Stepwise changes to a nanobody against a DUF2384 protein

The target is a DUF2384 domain-containing protein from Gammaproteobacteria.

Target sequence: MTESRKYAPECPPNNIWTELKLPSEDAKVRAMVRTGFSVDLLTNIANIIGFRLALVARSIGIPSKTLARRRKHGLFNSEESGRIFCLIQVTDRVTSLFEGDRKSAGQWMQTSIPALGQKKPIEMLETTADTLAVLNLITRLEFGVHS

Starting nanobody, numbered sequentially like the target: EVQLQASGGGLVQAGGSLRLSCAASGRTSSINAMAWFRQAPGKEREFVTAINLLAGYTSYTDSVKGRFTISRDNAKNTVYLEMNSLKPEDTAVYYCATGNTDRIRGIRSEGFYNYWGQGTQVTVSS

Every structure and binding outcome here comes from computation, and none has been measured.

Step 1 makes N32T in the binder's CDR1 and N52Y in CDR2. N32 has no steady contact with the target, and N52 only grazes target L141. If these changes are made, the binder is predicted to bind far worse, so the starting design remains the current lead. The variant cannot be placed reliably. Tyrosine may be too bulky beside L141, though N32T could also be responsible.

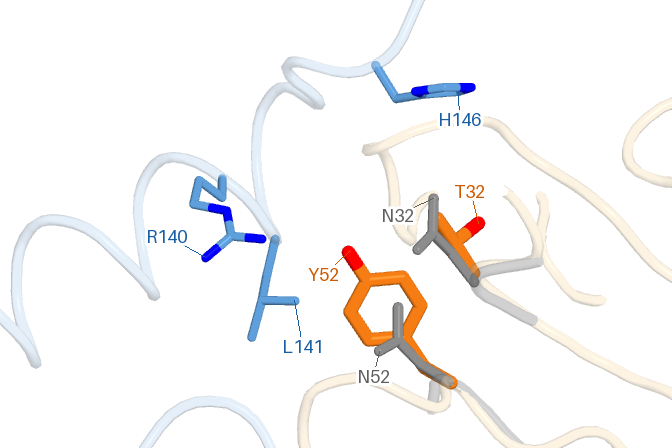
N52Y and N32T overlaid on the lead's pose near target R140, L141 and H146, with old side chains gray, new ones orange and target residues blue. Only one of the repeated predictions is pictured each time, with dashes for its possible hydrogen bonds; the text goes by what most predictions agree on, which may be fewer bonds.

Step 2 makes D102E and R103L in CDR3. D102 forms a salt bridge with target R140, and R103 rests against target F143. Edited this way, the binder is expected to bind much less strongly, and no dependable pose emerges. Glutamate keeps the charge but reaches farther, while leucine gives up arginine's length and charge. Either might unsettle the loop.

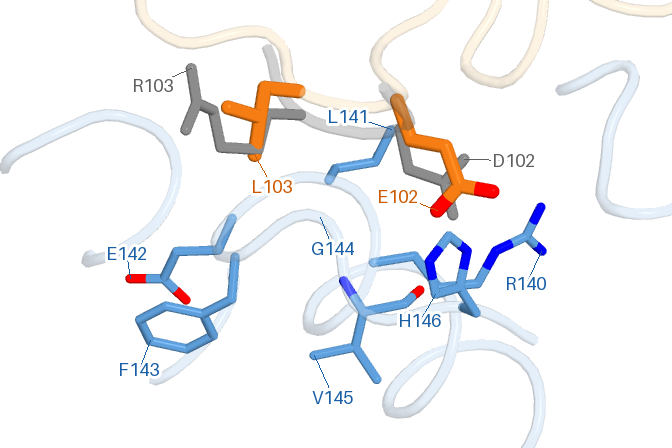
R103L and D102E beside target R140 through H146.

Step 3 makes Y57R in CDR2 and R105S in CDR3. Y57 lies against target F98. R105 hydrogen-bonds to the backbone of target S96, contacts target E99 and forms a salt bridge with target E142. The variant is predicted to be strongly affinity-reducing, and its position is uncertain. It plausibly suffers from putting a charge beside a hydrophobic residue while removing one from an acidic patch.

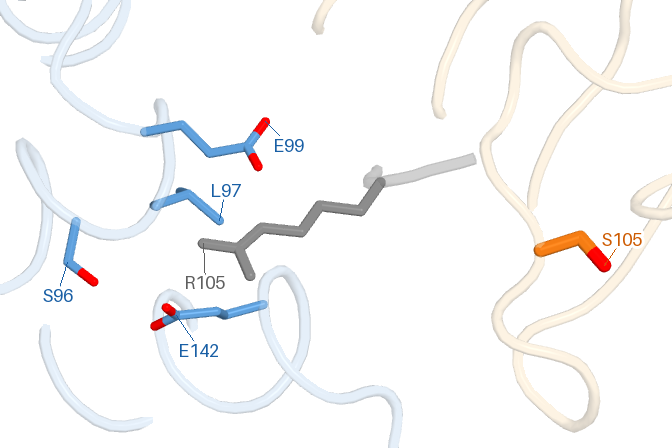
R105S overlaid on the lead's pose near target S96, L97, E99 and E142.

Step 4 combines L54F and A55S in CDR2 with I104L in CDR3. L54 touches target A115 and shares a backbone hydrogen bond with it, and A55 touches target L141. I104 nestles against target L97, F98 and L141, with a backbone hydrogen bond to L141. In the prediction, these changes heavily disfavor complex formation, leaving no trustworthy pose. Serine adds polarity at a greasy spot and the other two alter shape, but their effects cannot be separated.

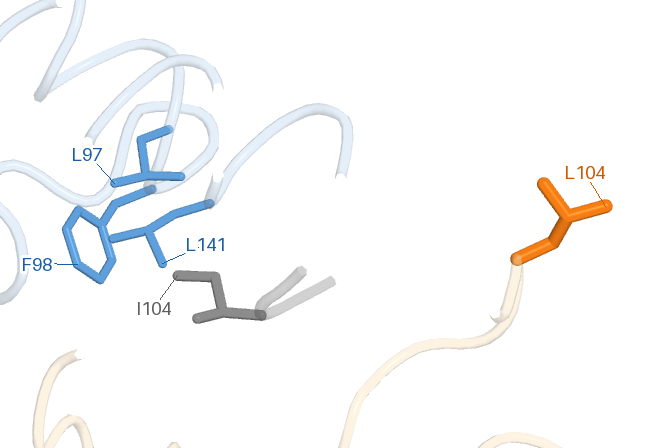
I104L overlaid on the lead's pose near target L97, F98 and L141.

Step 5 makes S30F in CDR1, with R103Q and R105S in CDR3. S30 has no lasting target contact, R103 meets target F143, and R105 engages target S96, E99 and E142. With these changes, the binder is predicted to bind far worse, again without a settled pose. R105S is shared with step 3, which casts suspicion on losing that arginine without proving it is the cause.

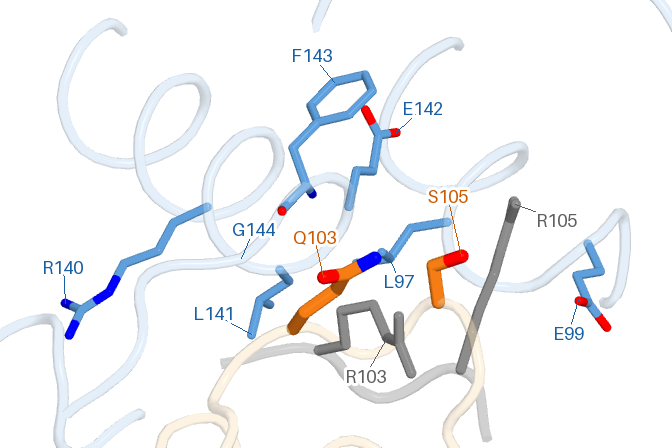
R105S and R103Q near target L97, E99, E142 and F143.

Step 6 makes N52V and Y57I in CDR2 and N100Q in CDR3. N52 brushes target L141, Y57 leans on target F98, and N100 skims target H146. The edited binder is expected to bind less strongly. V52 still brushes L141, Q100 has no steady partner, and I57 reaches target F98, W108 and L141. However, binder L54, I104 and R105 lose packing with target A115, F98 and E142, respectively. The wider reach at 57 may come at the expense of the fit elsewhere.

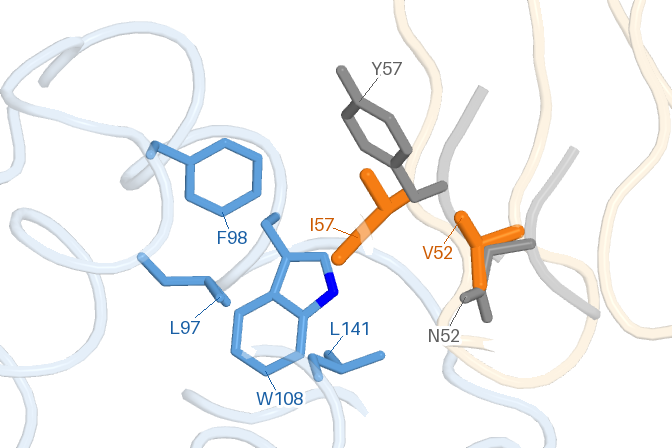
Y57I and N52V near target L97, F98, W108 and L141.

Step 7 makes L54G in CDR2 and T101S in CDR3. L54 has its packing and backbone bond with target A115, while T101 lightly touches target G144 and H146. This pair is predicted to reduce affinity, and the binder's placement becomes unreliable. Glycine needs no side chain to make a backbone bond, but its flexibility may loosen the loop that presents it.

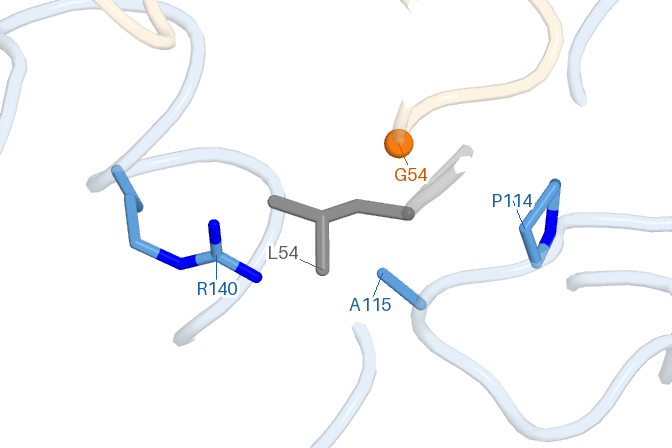
L54G near target P114, A115 and R140.

Step 8 makes L53F and L54D in CDR2. L53 grazes target P114, and L54 is bonded and packed against target A115. The prediction is that this pair favors complex formation, and it becomes the current lead. F53 still only grazes P114, while D54 keeps the backbone bond but not the packing. Aspartate might suit the positive charge of nearby target R140, but no salt bridge appears between them, so the contacts leave the gain unexplained.

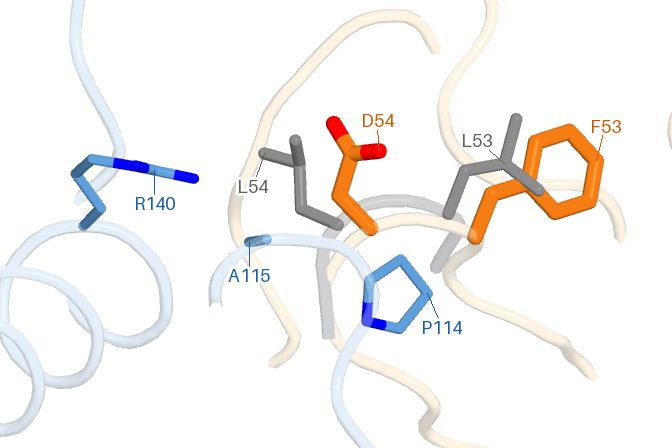
L54D and L53F near target P114, A115 and R140.

Step 9 makes T101Q and I104Y in CDR3. T101 just reaches target G144, and I104 sits among target L97, F98 and L141, backbone-bonded to the last. If both changes are made, predicted binding is far worse, with no credible pose. Tyrosine may be too large for this hydrophobic site. Together with step 4, this suggests a need for isoleucine's particular shape, although neither step changes it alone.

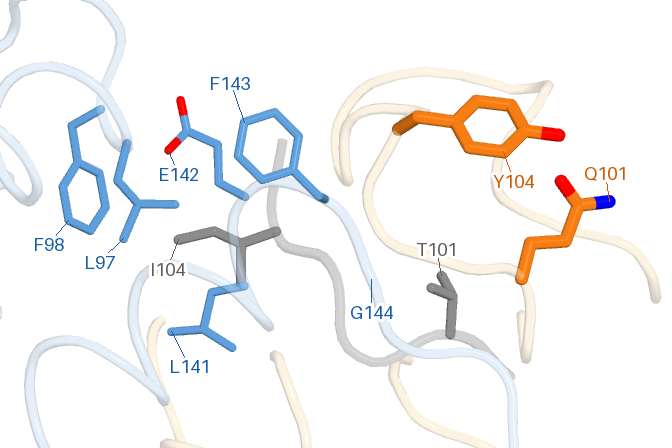
I104Y and T101Q overlaid on the lead's pose near target L97, F98, L141 and G144.

Step 10 makes F53P and G56R in CDR2. F53 lightly contacts target P114, and G56 lies at the edge of target T111, I113 and P114. So edited, the binder is expected to bind much less strongly, and it finds no clear position. Proline restricts the backbone right beside binder D54, and arginine probably needs more room than position 56 offers.

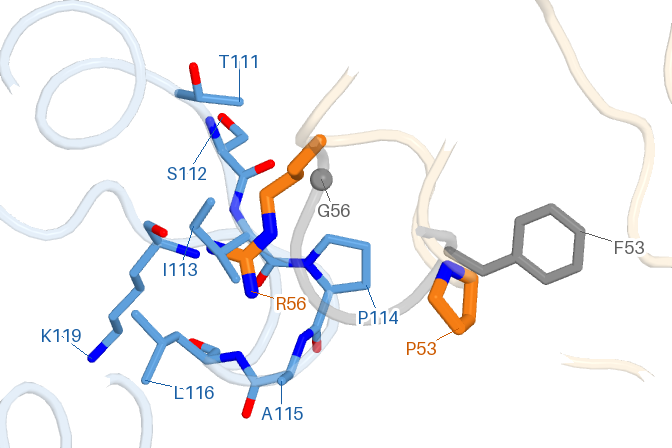
G56R and F53P overlaid on the lead's pose near target T111 through L116 and K119.

Step 11 makes D102L and R105K in CDR3. D102 pairs with target R140, while R105 bonds to the target S96 backbone, touches target E99 and pairs with target E142. The variant is computed to be affinity-reducing. L102 only skims target R140, L141 and V145, and K105 only skims target L141 and E142. Binder I104 also loses target F98. Framework K65 gains a salt bridge with target D101, which apparently does not offset the lost CDR3 interactions. Keeping a positive charge at 105 does not preserve arginine's contacts here.

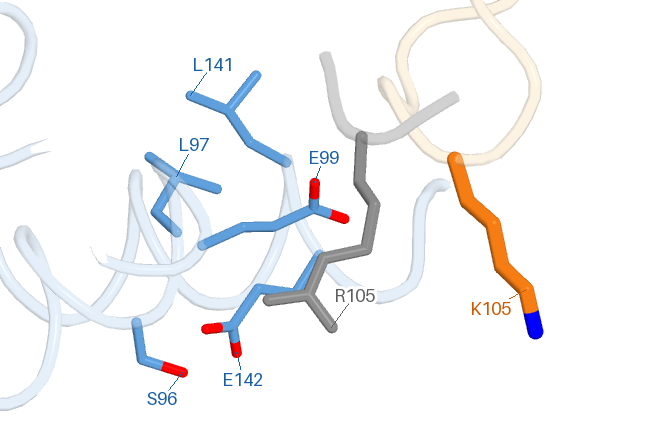
R105K near target S96, L97, E99, L141 and E142.

Step 12 makes D54V and G56A in CDR2. D54 holds the backbone bond to target A115, and G56 brushes target T111, I113 and P114. These changes are predicted to disfavor complex formation. V54 keeps the bond, and A56 adds a faint touch on target S112. Binder R105 gains a hydrogen bond to target S96 but loses its packing with E99. Such small shifts offer no clear explanation.

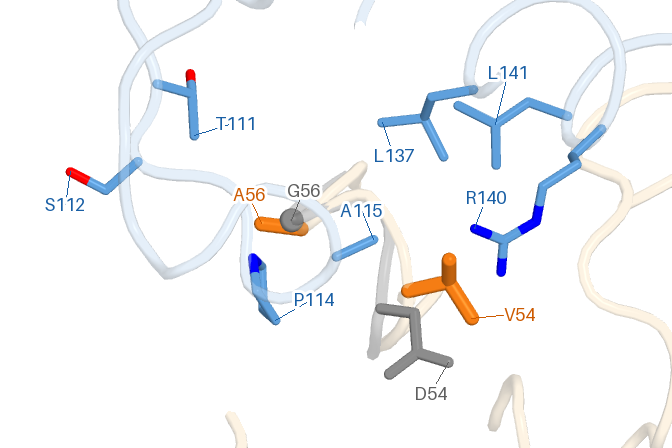
D54V and G56A near target T111, S112, P114, A115 and L141.

Step 13 makes N32R in CDR1 and G56A in CDR2. N32 has no stable partner, and G56 lightly meets target T111, I113 and P114. With this pair, the binder is predicted to bind better, making it the current lead. R32 has no stable partner either, while A56 also brushes target W108 and S112. Binder A55 now contacts target L137, and Y57 rests on target L97 and hydrogen-bonds to its backbone. In exchange, binder I104 loses target F98, and R105 loses its S96 backbone bond and E99 contact. CDR2 seems to seat more closely, though neither change can claim sole credit. The result also points to D54V as the likelier problem in step 12.

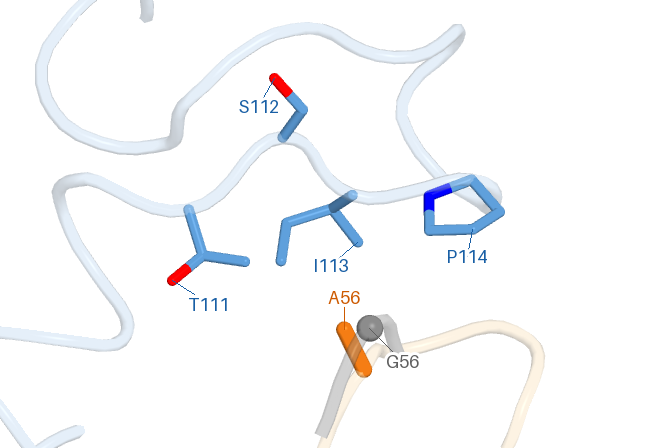
G56A beside target T111, S112, I113 and P114.

Step 14 makes F53Y and D54A in CDR2. F53 skims target P114, and D54 is backbone-bonded to target A115. This edited binder is expected to bind much less strongly. Both contacts survive, and binder A56, D102 and I104 gain packing with target P114, a salt bridge with R140 and packing with F98, respectively. But binder A55 loses target L137, and Y57 loses both its interactions with target L97. The closer seating of CDR2 may matter more than the contacts gained.

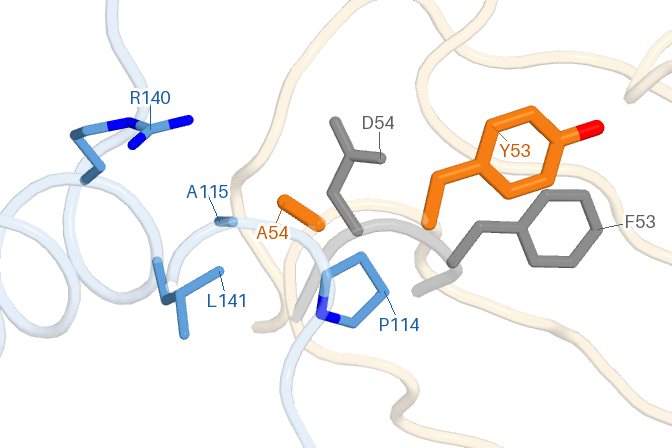
D54A and F53Y near target P114, A115, R140 and L141.

Step 15 makes N52L and Y57F in CDR2 and T101S in CDR3. N52 grazes target L141, Y57 lies against target L97 and F98 with a hydrogen bond to the L97 backbone, and T101 has no steady contact. The variant is predicted to enhance affinity and becomes the current lead. L52 still grazes L141, S101 stays unengaged, and F57 keeps the packing without the hydrogen bond. Leucine and phenylalanine plausibly suit this greasy surface better than their more polar predecessors, though the individual contributions are unknown.

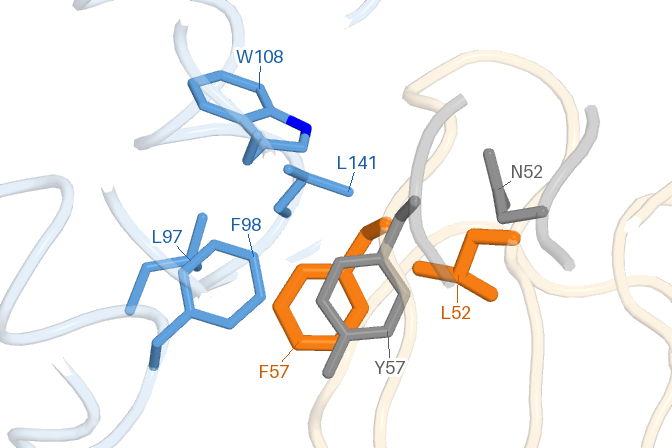
Y57F and N52L near target L97, F98, W108 and L141.

Step 16 makes D54G in CDR2, with G111D and N114A in CDR3. In this lead, D54 both touches target A115 and bonds to its backbone, while binder G111 and N114 have no steady contacts. The prediction has these changes disfavoring complex formation. G54 keeps the bond but loses the packing, and the other two remain unengaged. As in step 7, glycine may leave CDR2 too flexible, although the CDR3 changes could act indirectly.

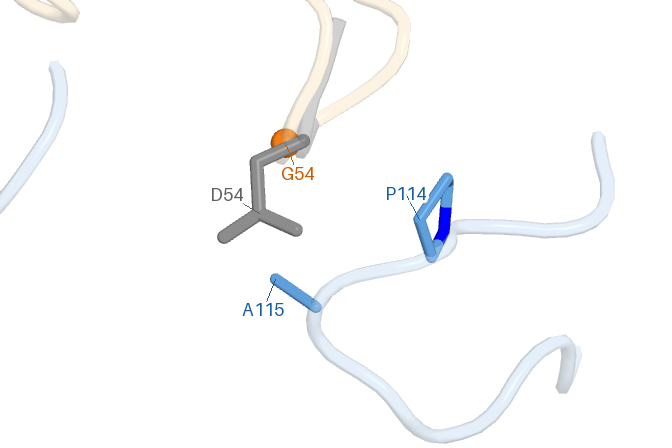
D54G beside target P114 and A115.

Step 17 makes F53L and A55L in CDR2. F53 brushes target P114, while A55 fits against target L137 and L141 and hydrogen-bonds through its backbone to target W108. If these changes are made, the binder is predicted to bind far worse. L53 still brushes P114, and L55 keeps alanine's contacts and adds target R140. Binder F57, however, trades target L97 for L141. The larger residue at 55 may push the loop out of its preferred seat, and reverting 53 may also cost something.

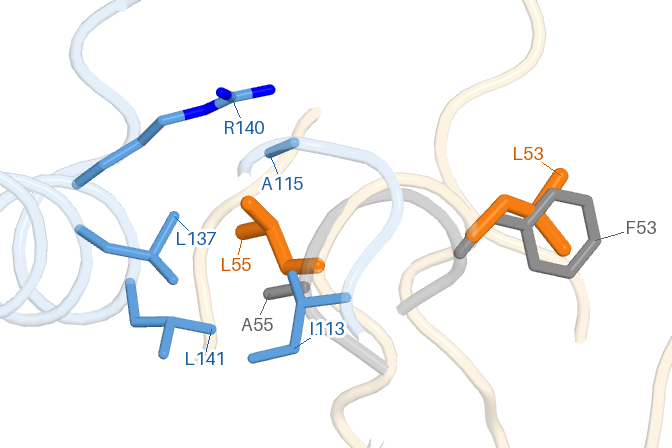
A55L and F53L near target I113, A115, L137, R140 and L141.

The best design overall is the one from step 15, carrying N32R, N52L, L53F, L54D, G56A, Y57F and T101S. It is predicted to bind far better than the start, with moderate confidence in the modelled interface.

Final sequence: EVQLQASGGGLVQAGGSLRLSCAASGRTSSIRAMAWFRQAPGKEREFVTAILFDAAFTSYTDSVKGRFTISRDNAKNTVYLEMNSLKPEDTAVYYCATGNSDRIRGIRSEGFYNYWGQGTQVTVSS

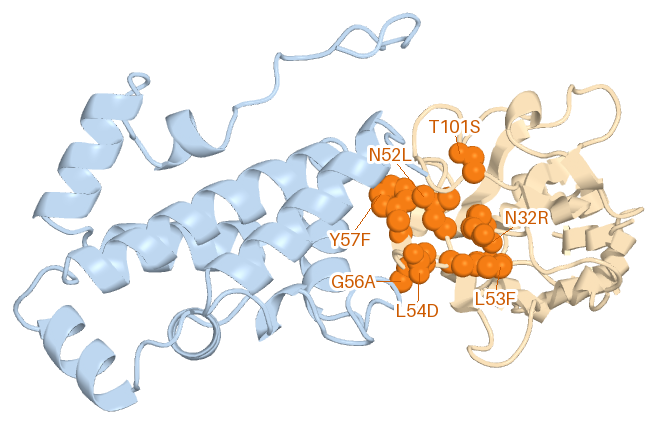
The whole final complex, with the target pale blue, the binder pale orange and side chains that differ from the start shown as orange spheres.

For this target, the predictions favor a close hydrophobic fit against its helical residues L97, F98, L137 and L141. On the binder, that means a small alanine at 55 against L137 and L141, an aromatic ring at 57 against L97 and F98, and isoleucine at 104 against L97 and L141. Backbone hydrogen bonds from binder 54, 55 and 104 to target A115, W108 and L141 hold that fit in place. Aspartate is favored at 54, even though other residues can make the same bond, and the best design surrounds it with leucine at 52, phenylalanine at 53 and alanine at 56.

At the edges, binder K65 pairs with target D101 and binder R103 rests against target G144. Binder D102, R103 and R105 seem worth keeping, since every variant replacing them fares worse, although the early salt bridges from 102 and 105 are not among the final design's main contacts.

The predictions argue against bulky residues at binder 55, 56 or 104, proline at 53, glycine at 54 and a charge at 57, and against trading away the contact between 57 and target L97 for new ones elsewhere. Every step combines changes, so these preferences for single positions remain inferences.